The binder covered a stretch of helical surface on an HPt domain-containing protein from Arthrobacter. Exposed hydrophobic side chains ran across this surface, with polar and charged groups among and around them. The binder, a 66-residue miniprotein, met it with the side chains of its β-strands and neighbouring loops.

Target sequence: MSDRRISLSLVSVGTLRELSNQMGPDVCRQFVGNYMEMWDGRYSKLVSTLHMQDYPAALDVVLSIKISSHMAGADRLAKLAQHAEQLVHKQDQGGLVSMLESFRKCGEDTLHQLEQALPNV

Starting binder sequence: MEQVDIEVHQVFLEEKRNQYVVIFRPKGGDKPYHAQIPARPGEDIVDAPLPIDGKPYRGRVDLRPQ

Predicted starting complex, target first:
């Protein structure tokens, strides 16, 4: 038995396979590719809306991250977004700002895993 | 057919079929769905079928680039 800790996957391959079955592999790849390309913009928008303390706009960004991540099988990023959603409803500025590094790191790691999964969908 | 208000998360053109793929969520819900809408010249905002768990809904969809 390996002594290494088994790392949790940031991306559910099963979710991606089901999506590919539902919409076809070409459309699924286009969705995932668009999702990956939109990440920098979504992260930048999250940062800017929190800087402006524009909570209605921040909620829109967080929900966009949560829903798109869930569909792409990006379960950890979706969970981060779910937590942030709760903090936006409370207008918890300190809590939200403290999550930004977690969003950045999880997003980059998620995109890396999606790049590895994309040829196989 | 019942109307539903939605939030759009992606819109893109599937060129092979000349149709838009729309990723959306019913407002108040937390589950994403997709719909395919034939692309027609001059149609930027349409009232389209939006299948949700196999049930027949319709809603307004803005197909314009974001």
């Amino acid at each position: 038995m390996s002594d290494r800790r088994i790392s949790l996957s940031l991306v559910s391959v099963g979710t991606l396979r089901e999506l590919s079955n539902q919409m076809g592999p070409d459309v699924c790849r286009q969705f995932v590719g668009n999702y990956m390309e939109m990440w920098d913009g979504r992260y930048s928008k999250l940062v800017s809306t929190l800087h402006m303390q524009d909570y209605p706009a921040a909620l829109d960004v967080v929900l966009s991250i949560k829903i798109s991540s869930h569909m792409a099988g990006a379960d950890r990023l979706a969970k981060l977004a779910q937590h942030a959603e709760q903090l936006v409803h409370k207008q918890d500025q300190g809590g939200l700002v403290s999550m930004l590094e977690s969003f950045r790191k999880c997003g980059e790691d998620t995109l890396h895993q999606l790049e590895q999964a994309l040829p196989n969908v | 057919m019942e109307q539903v208000d939605i939030e759009v998360h992606q819109v893109f053109l599937e060129e092979k079929r000349n149709q838009y793929v729309v990723i959306f969520r019913p407002k108040g819900g937390d589950k994403p769905y997709h719909a395919q809408i034939p692309a027609r010249p001059g149609e930027d905002i349409v009232d389209a079928p939006l299948p949700i768990d196999g049930k027949p809904y319709r809603g307004r969809v803005d197909l314009r680039p974001q």

All structures and binding outcomes described here were computed, not measured.

In the starting model, the binder's first strand lay across target residues V27, Q30, F31, N34 and M38 and reached R42, S64 and I67. Its second and third strands and the loop between them met target M23, V27, F31, L63, I67 and M71, while binder K16 formed a salt bridge with target D26. Each mutant carried one or more swaps in the binder and was compared with the parent sequence, meaning the best design up to that point.

## Mutant 1: P65→R

P65 sat in the binder's tail and made no lasting contact with the target. With arginine there, the mutant scored about level with the parent sequence. The new side chain found no partner either, which probably explains why so different a residue mattered so little. The swap was not kept.

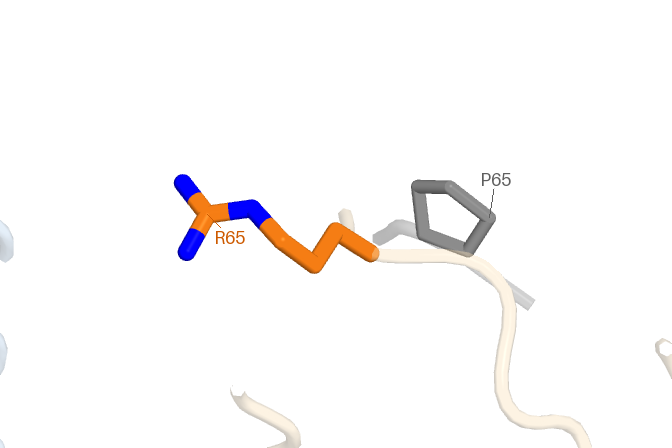
The P65→R swap, with the old side chain in gray and the new one in orange; target residues, blue in these close-ups, are too distant to appear here. The close-ups each come from a single predicted structure, whose polar contacts are dashed; the text follows the consensus of the predictions, so the two can differ.

## Mutant 2: R25→Y

R25, on the second strand, rested against target L63 and I67. The tyrosine mutant scored far below the parent sequence and was discarded. It could not be placed reliably on the target, so its contacts were unknown. Arginine can lay its flexible hydrocarbon stem on a hydrophobic surface while keeping its charge in water, and a rigid ring may have been unable to follow that path.

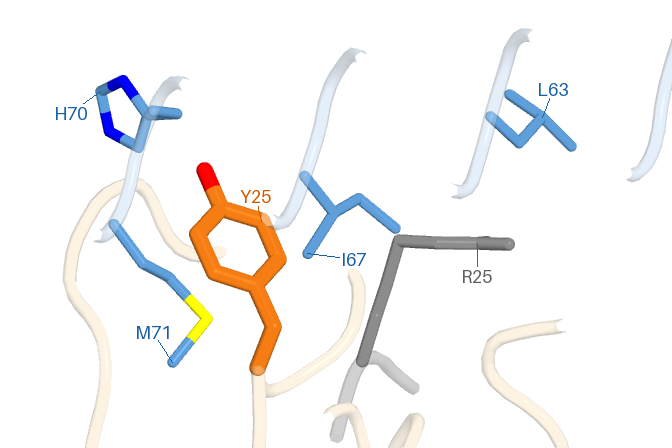
R25→Y with target L63, I67, H70 and M71.

## Mutant 3: Q3→R + L50→V + I52→V

Q3 lay near the binder's N-terminus, and L50 and I52 on its fourth strand. None had a steady hold on the target. Their combined replacement was predicted to make the binder bind more tightly, and this mutant became the parent sequence.

The new residues also stayed clear of the target. Elsewhere, binder P32 gained contact with target H70 and binder H34 with target Q22, while binder E7 no longer sat close to the like charge of target D60. The benefit seemed indirect, perhaps a small change in how the binder settled, and could not be assigned to any one swap.

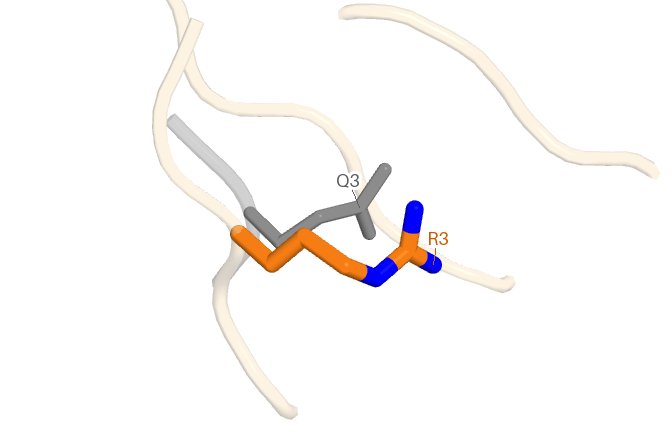
Q3→R, with no target residue near enough to be shown.

## Mutant 4: P32→Q

P32, in the loop before the third strand, nestled against target I67, H70 and M71. The predicted effect of glutamine was strongly negative, and proline stayed. No dependable model of the complex emerged. Proline restricts the backbone and offers a compact nonpolar ring, so the swap may have both loosened the loop and put a polar group on a largely hydrophobic patch.

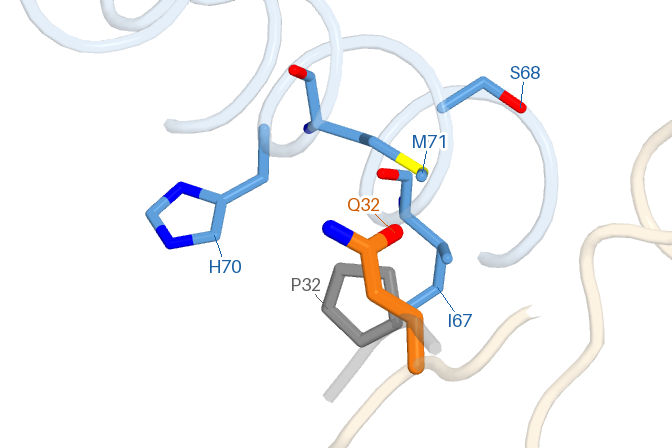
P32→Q with target I67, S68, H70 and M71.

## Mutant 5: Q10→E

Q10, on the first strand, lay against target F31, N34 and M38 and hydrogen-bonded to N34. The glutamate mutant was predicted to bind much more weakly and was set aside.

E10 still touched target F31 and M38 but lost N34, and a new contact between binder H9 and target L63 did not compensate. Glutamate has nearly the shape of glutamine, but it is charged and cannot donate a hydrogen bond. Both differences were plausibly costly in a site partly lined by hydrophobic groups.

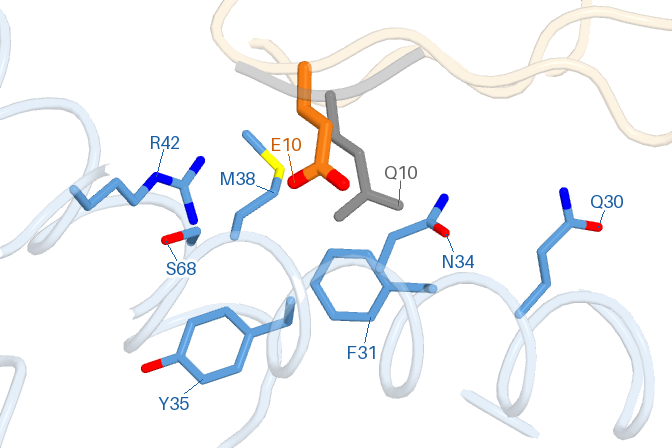
Q10→E with target residues including F31, N34, Y35, M38 and R42.

## Mutant 6: H34→Y

Binder H34, on the third strand, touched target Q22 and M23. Tyrosine at this position scored above the parent sequence and was carried forward.

Y34 kept those contacts, extended to target L19 and M71, and hydrogen-bonded to the backbone of target Q22. The salt bridge between binder K16 and target D26 also reappeared. The larger ring probably filled more of the hydrophobic space between the leucine and the methionines, while the hydroxyl offered a polar tip for the edge of the patch.

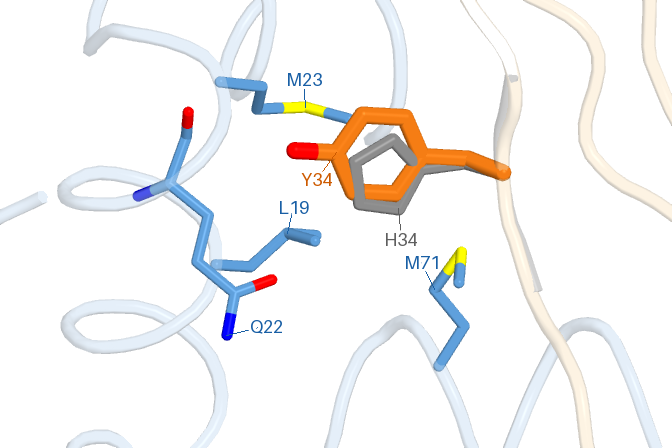
H34→Y with target L19, Q22, M23 and M71.

## Mutant 7: L13→F

L13, on the first strand, met target Q30 through a backbone hydrogen bond. The predicted effect of phenylalanine was neutral, and the parent sequence stood.

F13 only grazed target Q30. Binder H9 and Q10 picked up contacts nearby, while binder V21 lost target V27. Since the leucine had interacted through its backbone, a larger side chain probably had little surface to gain.

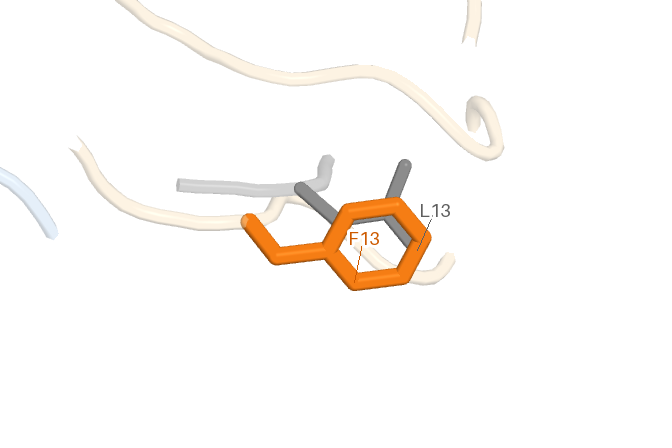
L13→F, with no target residue within drawing range.

## Mutant 8: I23→F

Binder I23, on the second strand, pressed against target F31 and M71. With phenylalanine in its place, the binder was predicted to bind more weakly, so isoleucine was retained.

F23 kept both partners and added target M23. The first strand, however, lost the contacts of H9 with target S64 and Q10 with target M38, along with the hydrogen bond from L13 to target Q30. The ring may have been too bulky, propping that strand away from the surface. A residue could thus gain contacts at the expense of the whole interface.

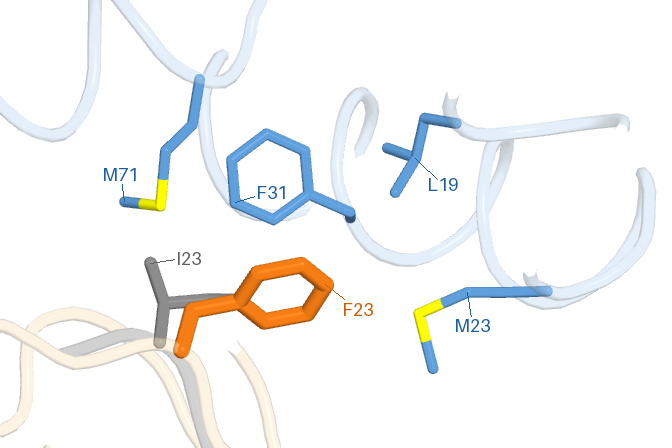
I23→F with target L19, M23, F31 and M71.

## Mutant 9: F12→M

F12, on the first strand, covered target V27, Q30 and F31. The methionine mutant scored below the parent sequence and was dropped.

M12 touched target Q30, F31 and N34 but no longer V27, which binder V21 also lost. Other contacts along the first strand were rearranged, with both gains and losses. Although hydrophobic, methionine is narrow and flexible, and it probably covered this patch less well than a flat aromatic ring.

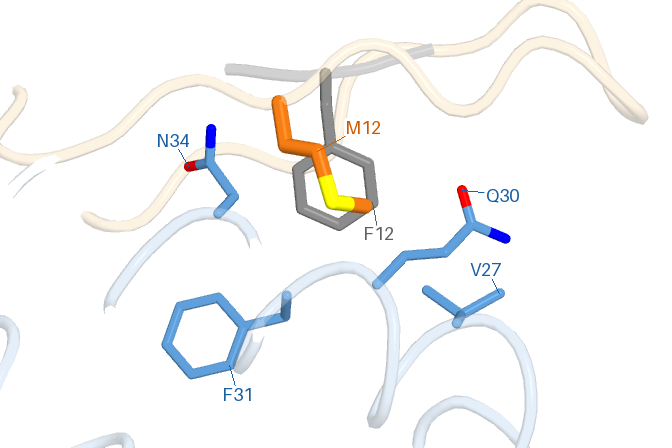
F12→M with target V27, Q30, F31 and N34.

## Mutant 10: G29→S

G29 lay in the loop between the second and third strands, without a steady target contact. Serine had a negative predicted effect and was not adopted.

S29 made no contact either, but binder Y34 lost target M71, and binder E7 again approached the like-charged target D60. Glycine permits backbone angles that other residues resist, so the swap may have reshaped the loop and disturbed the binder's seating.

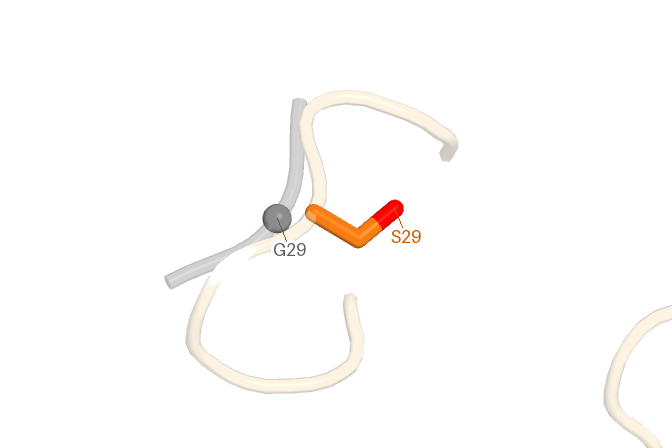
G29→S, with no target residue close enough to appear.

## Mutant 11: Y34→R

Binder Y34 contacted target L19, Q22, M23 and M71 and hydrogen-bonded to the Q22 backbone. Weaker binding was predicted for the arginine mutant, and tyrosine remained.

R34 held on to target M23 alone, and binder P32 lost target H70. Taken with the earlier histidine, this suggested that length alone was not enough. The site appeared to suit a broad, mostly nonpolar ring better than a smaller polar ring or a charged chain.

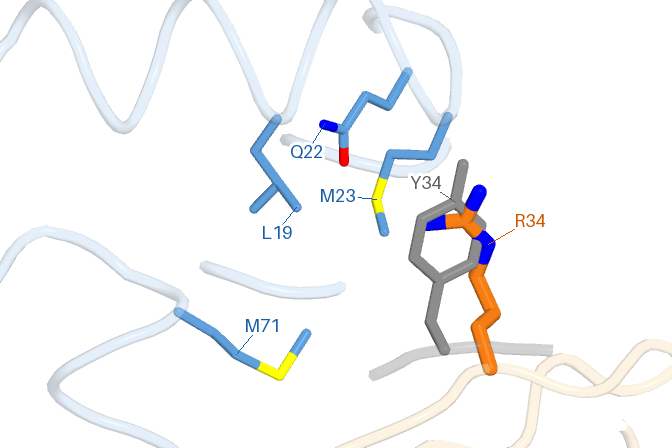
Y34→R with target L19, Q22, M23 and M71.

## Mutant 12: V21→A + R25→K + D30→Y

On the second strand, V21 touched target V27 and R25 touched target I67. Binder D30, in the following loop, formed a salt bridge with target K66, though it also lay near the like charge of target E85. The mutant scored far below the parent sequence, and all three swaps were rejected.

The predicted complex was too uncertain to interpret. Alanine offered less hydrophobic surface, lysine lacked arginine's flat end group, and tyrosine could not form the salt bridge. Any of these might have contributed.

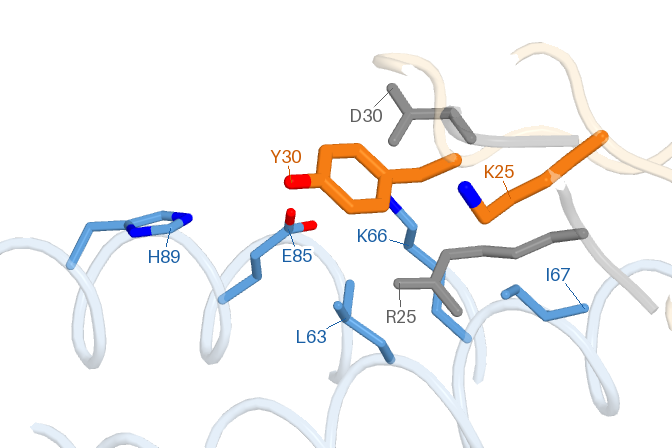
D30→Y and R25→K with target L63, K66, I67, E85 and H89.

## Mutant 13: Q10→E

This swap was now made in the parent sequence containing Y34. Here binder Q10 lay against target F31, N34 and M38, hydrogen-bonding to both N34 and the F31 backbone. The predicted effect was again negative, though less severe, and glutamine was kept.

This time E10 preserved the packing and the bond to target N34, but the bond to the F31 backbone disappeared. A backbone carbonyl needs a donor, which glutamine's amide supplies and a carboxylate cannot. In both backgrounds, glutamate gave up a hydrogen bond and brought charge beside hydrophobic residues, a likely common cause.

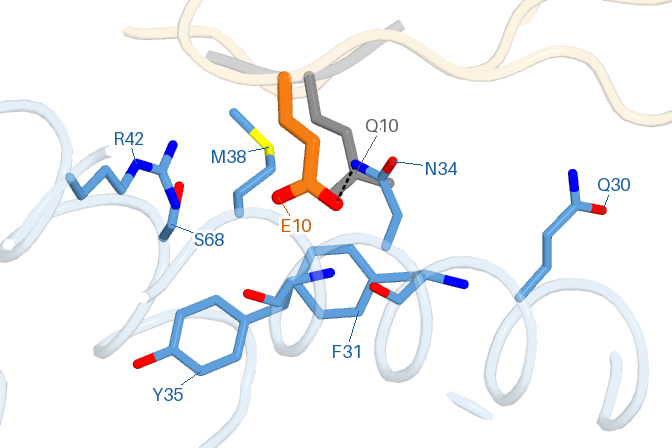
Q10→E with nearby target residues, among them Q30, F31, N34 and M38.

## Mutant 14: H9→Q + Q10→F + D30→Y

Binder H9 rested on target S64 and I67 and made a backbone hydrogen bond to target R42. Binder Q10 was hydrogen-bonded to target F31 and N34, and binder D30 paired with target K66. Much weaker binding was predicted when all three were replaced, and the parent sequence was unchanged.

No credible binding arrangement was found. Phenylalanine could not reproduce glutamine's hydrogen bonds, nor tyrosine the salt bridge. D30→Y had also appeared in mutant 12, but never alone, so its share of the loss was unknown.

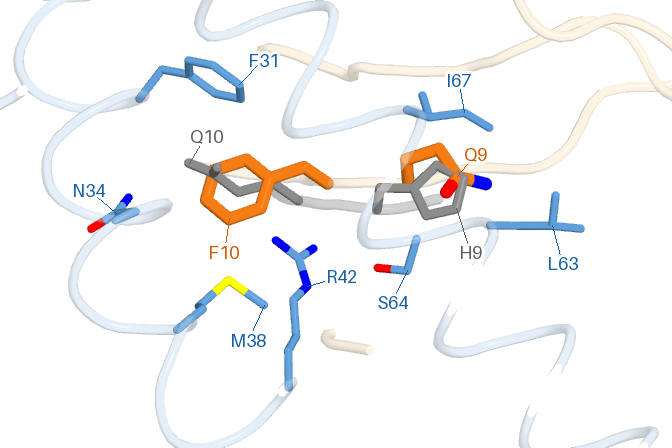
Q10→F and H9→Q with target F31, N34, M38, R42, L63, S64 and I67.

## Mutant 15: R3→E

R3, near the binder's N-terminus, had no persistent contact with the target. Reversing its charge gave a mutant that scored far below the parent sequence, so arginine stayed.

E3 did not touch the target either, yet the binder shifted. Its D30 moved away from target K66 and E85, losing the salt bridge, its P32 lost target H70, and its E7 came near target D60. Direct contacts did not explain the shift. Longer-range electrostatics or a change within the binder may have been responsible.

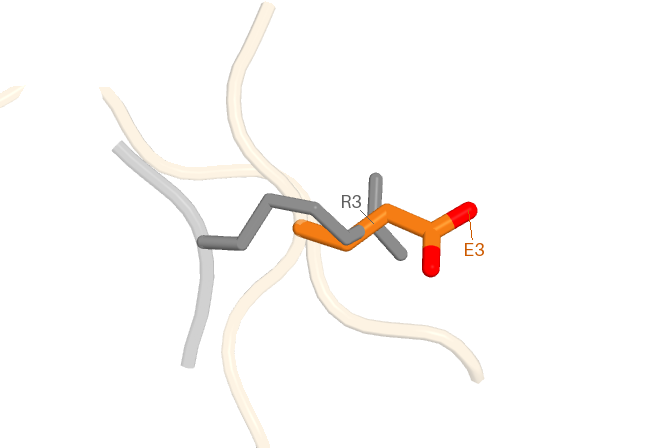
R3→E, with no target residue near enough to be drawn.

## Mutant 16: E14→I + V21→D + Y33→M

Binder E14 and V21, on the first and second strands, both touched target V27, while binder Y33, on the third, just brushed target M71. The predicted effect of the three swaps was large and negative, and none was kept.

The binder had no well-defined position on the target. Aspartate at position 21 was a reasonable suspect, since it would face a hydrophobic valine with a charge and is poorly suited to β-strands, but its effect was not separated from the others.

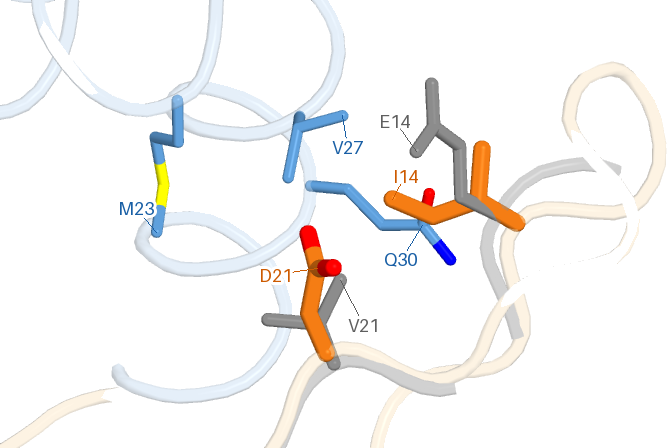
E14→I and V21→D with target M23, V27 and Q30, the mutant overlaid on the parent sequence's bound position.

## Mutant 17: Q36→F

Q36, on the third strand, had no stable target contact. The phenylalanine mutant was predicted to bind more tightly and became the parent sequence.

F36 reached target M23, which binder Y34 also touched. Side chains two positions apart project from the same face of a strand, so the new ring probably extended the existing hydrophobic patch. Methionine's flexible, sulfur-containing side chain generally packs well against aromatic rings.

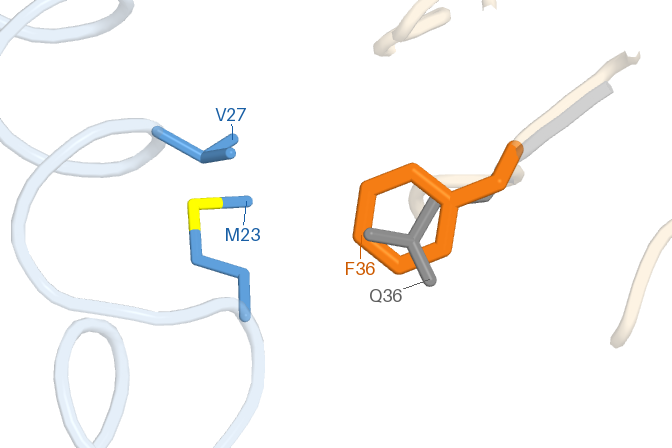
Q36→F with target M23 and V27.

## Mutant 18: F12→I

Binder F12 still lay over target V27, Q30 and F31. With isoleucine there, the mutant scored far below the parent sequence, and phenylalanine was retained.

I12 touched the same residues, but binder I23 lost target F31, P32 lost target H70, and F36 lost target M23. The smaller, branched side chain may have changed how the whole sheet rested on the helices. As with methionine, hydrophobicity apparently could not substitute for the ring's shape.

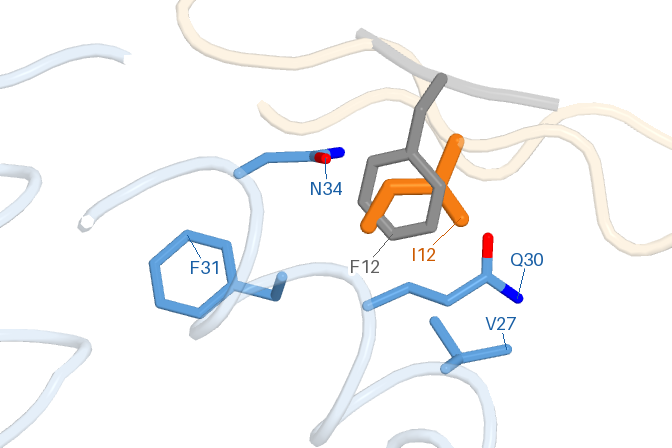
F12→I with target V27, Q30, F31 and N34.

## The final design and the target's preferences

Mutant 17 was the best design overall. It carried Q3→R + H34→Y + Q36→F + L50→V + I52→V and scored far above the starting binder, with a confidently modelled interface.

Final binder sequence: MERVDIEVHQVFLEEKRNQYVVIFRPKGGDKPYYAFIPARPGEDIVDAPVPVDGKPYRGRVDLRPQ

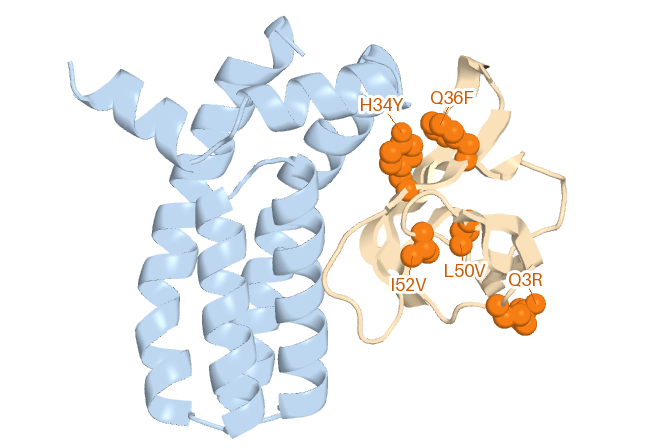
The whole final complex, with the target in pale blue, the binder in pale orange and the side chains that differ from the start as orange spheres.

The predictions favored closely fitted hydrophobic side chains over the target's nonpolar surface. Binder position 12 was best served by phenylalanine on target V27 and F31, with valine at 21 and isoleucine at 23 alongside. Tyrosine at 34 covered target L19, M23 and M71, and phenylalanine at 36 added to the packing on M23. The tyrosine's hydrogen bond to target Q22 was absent from the final model, making its packing the more consistent feature. Proline at 32 and arginine at 25 suited the area around target I67.

Among the polar contacts, the predictions favored glutamine at binder position 10, whose amide could bond to target N34 and the F31 backbone. The final model also retained binder H9 by target R42, S64 and I67, and salt bridges from binder K16 to target D26 and binder D30 to target K66, although none of these residues was tested alone.

The changes to avoid, on these predictions, were glutamate at binder position 10, arginine at 34, methionine or isoleucine at 12, a bulky ring at 23 or 25, and glutamine in place of P32. Even without touching the target, glycine was favored over serine at binder position 29, and arginine over glutamate at position 3.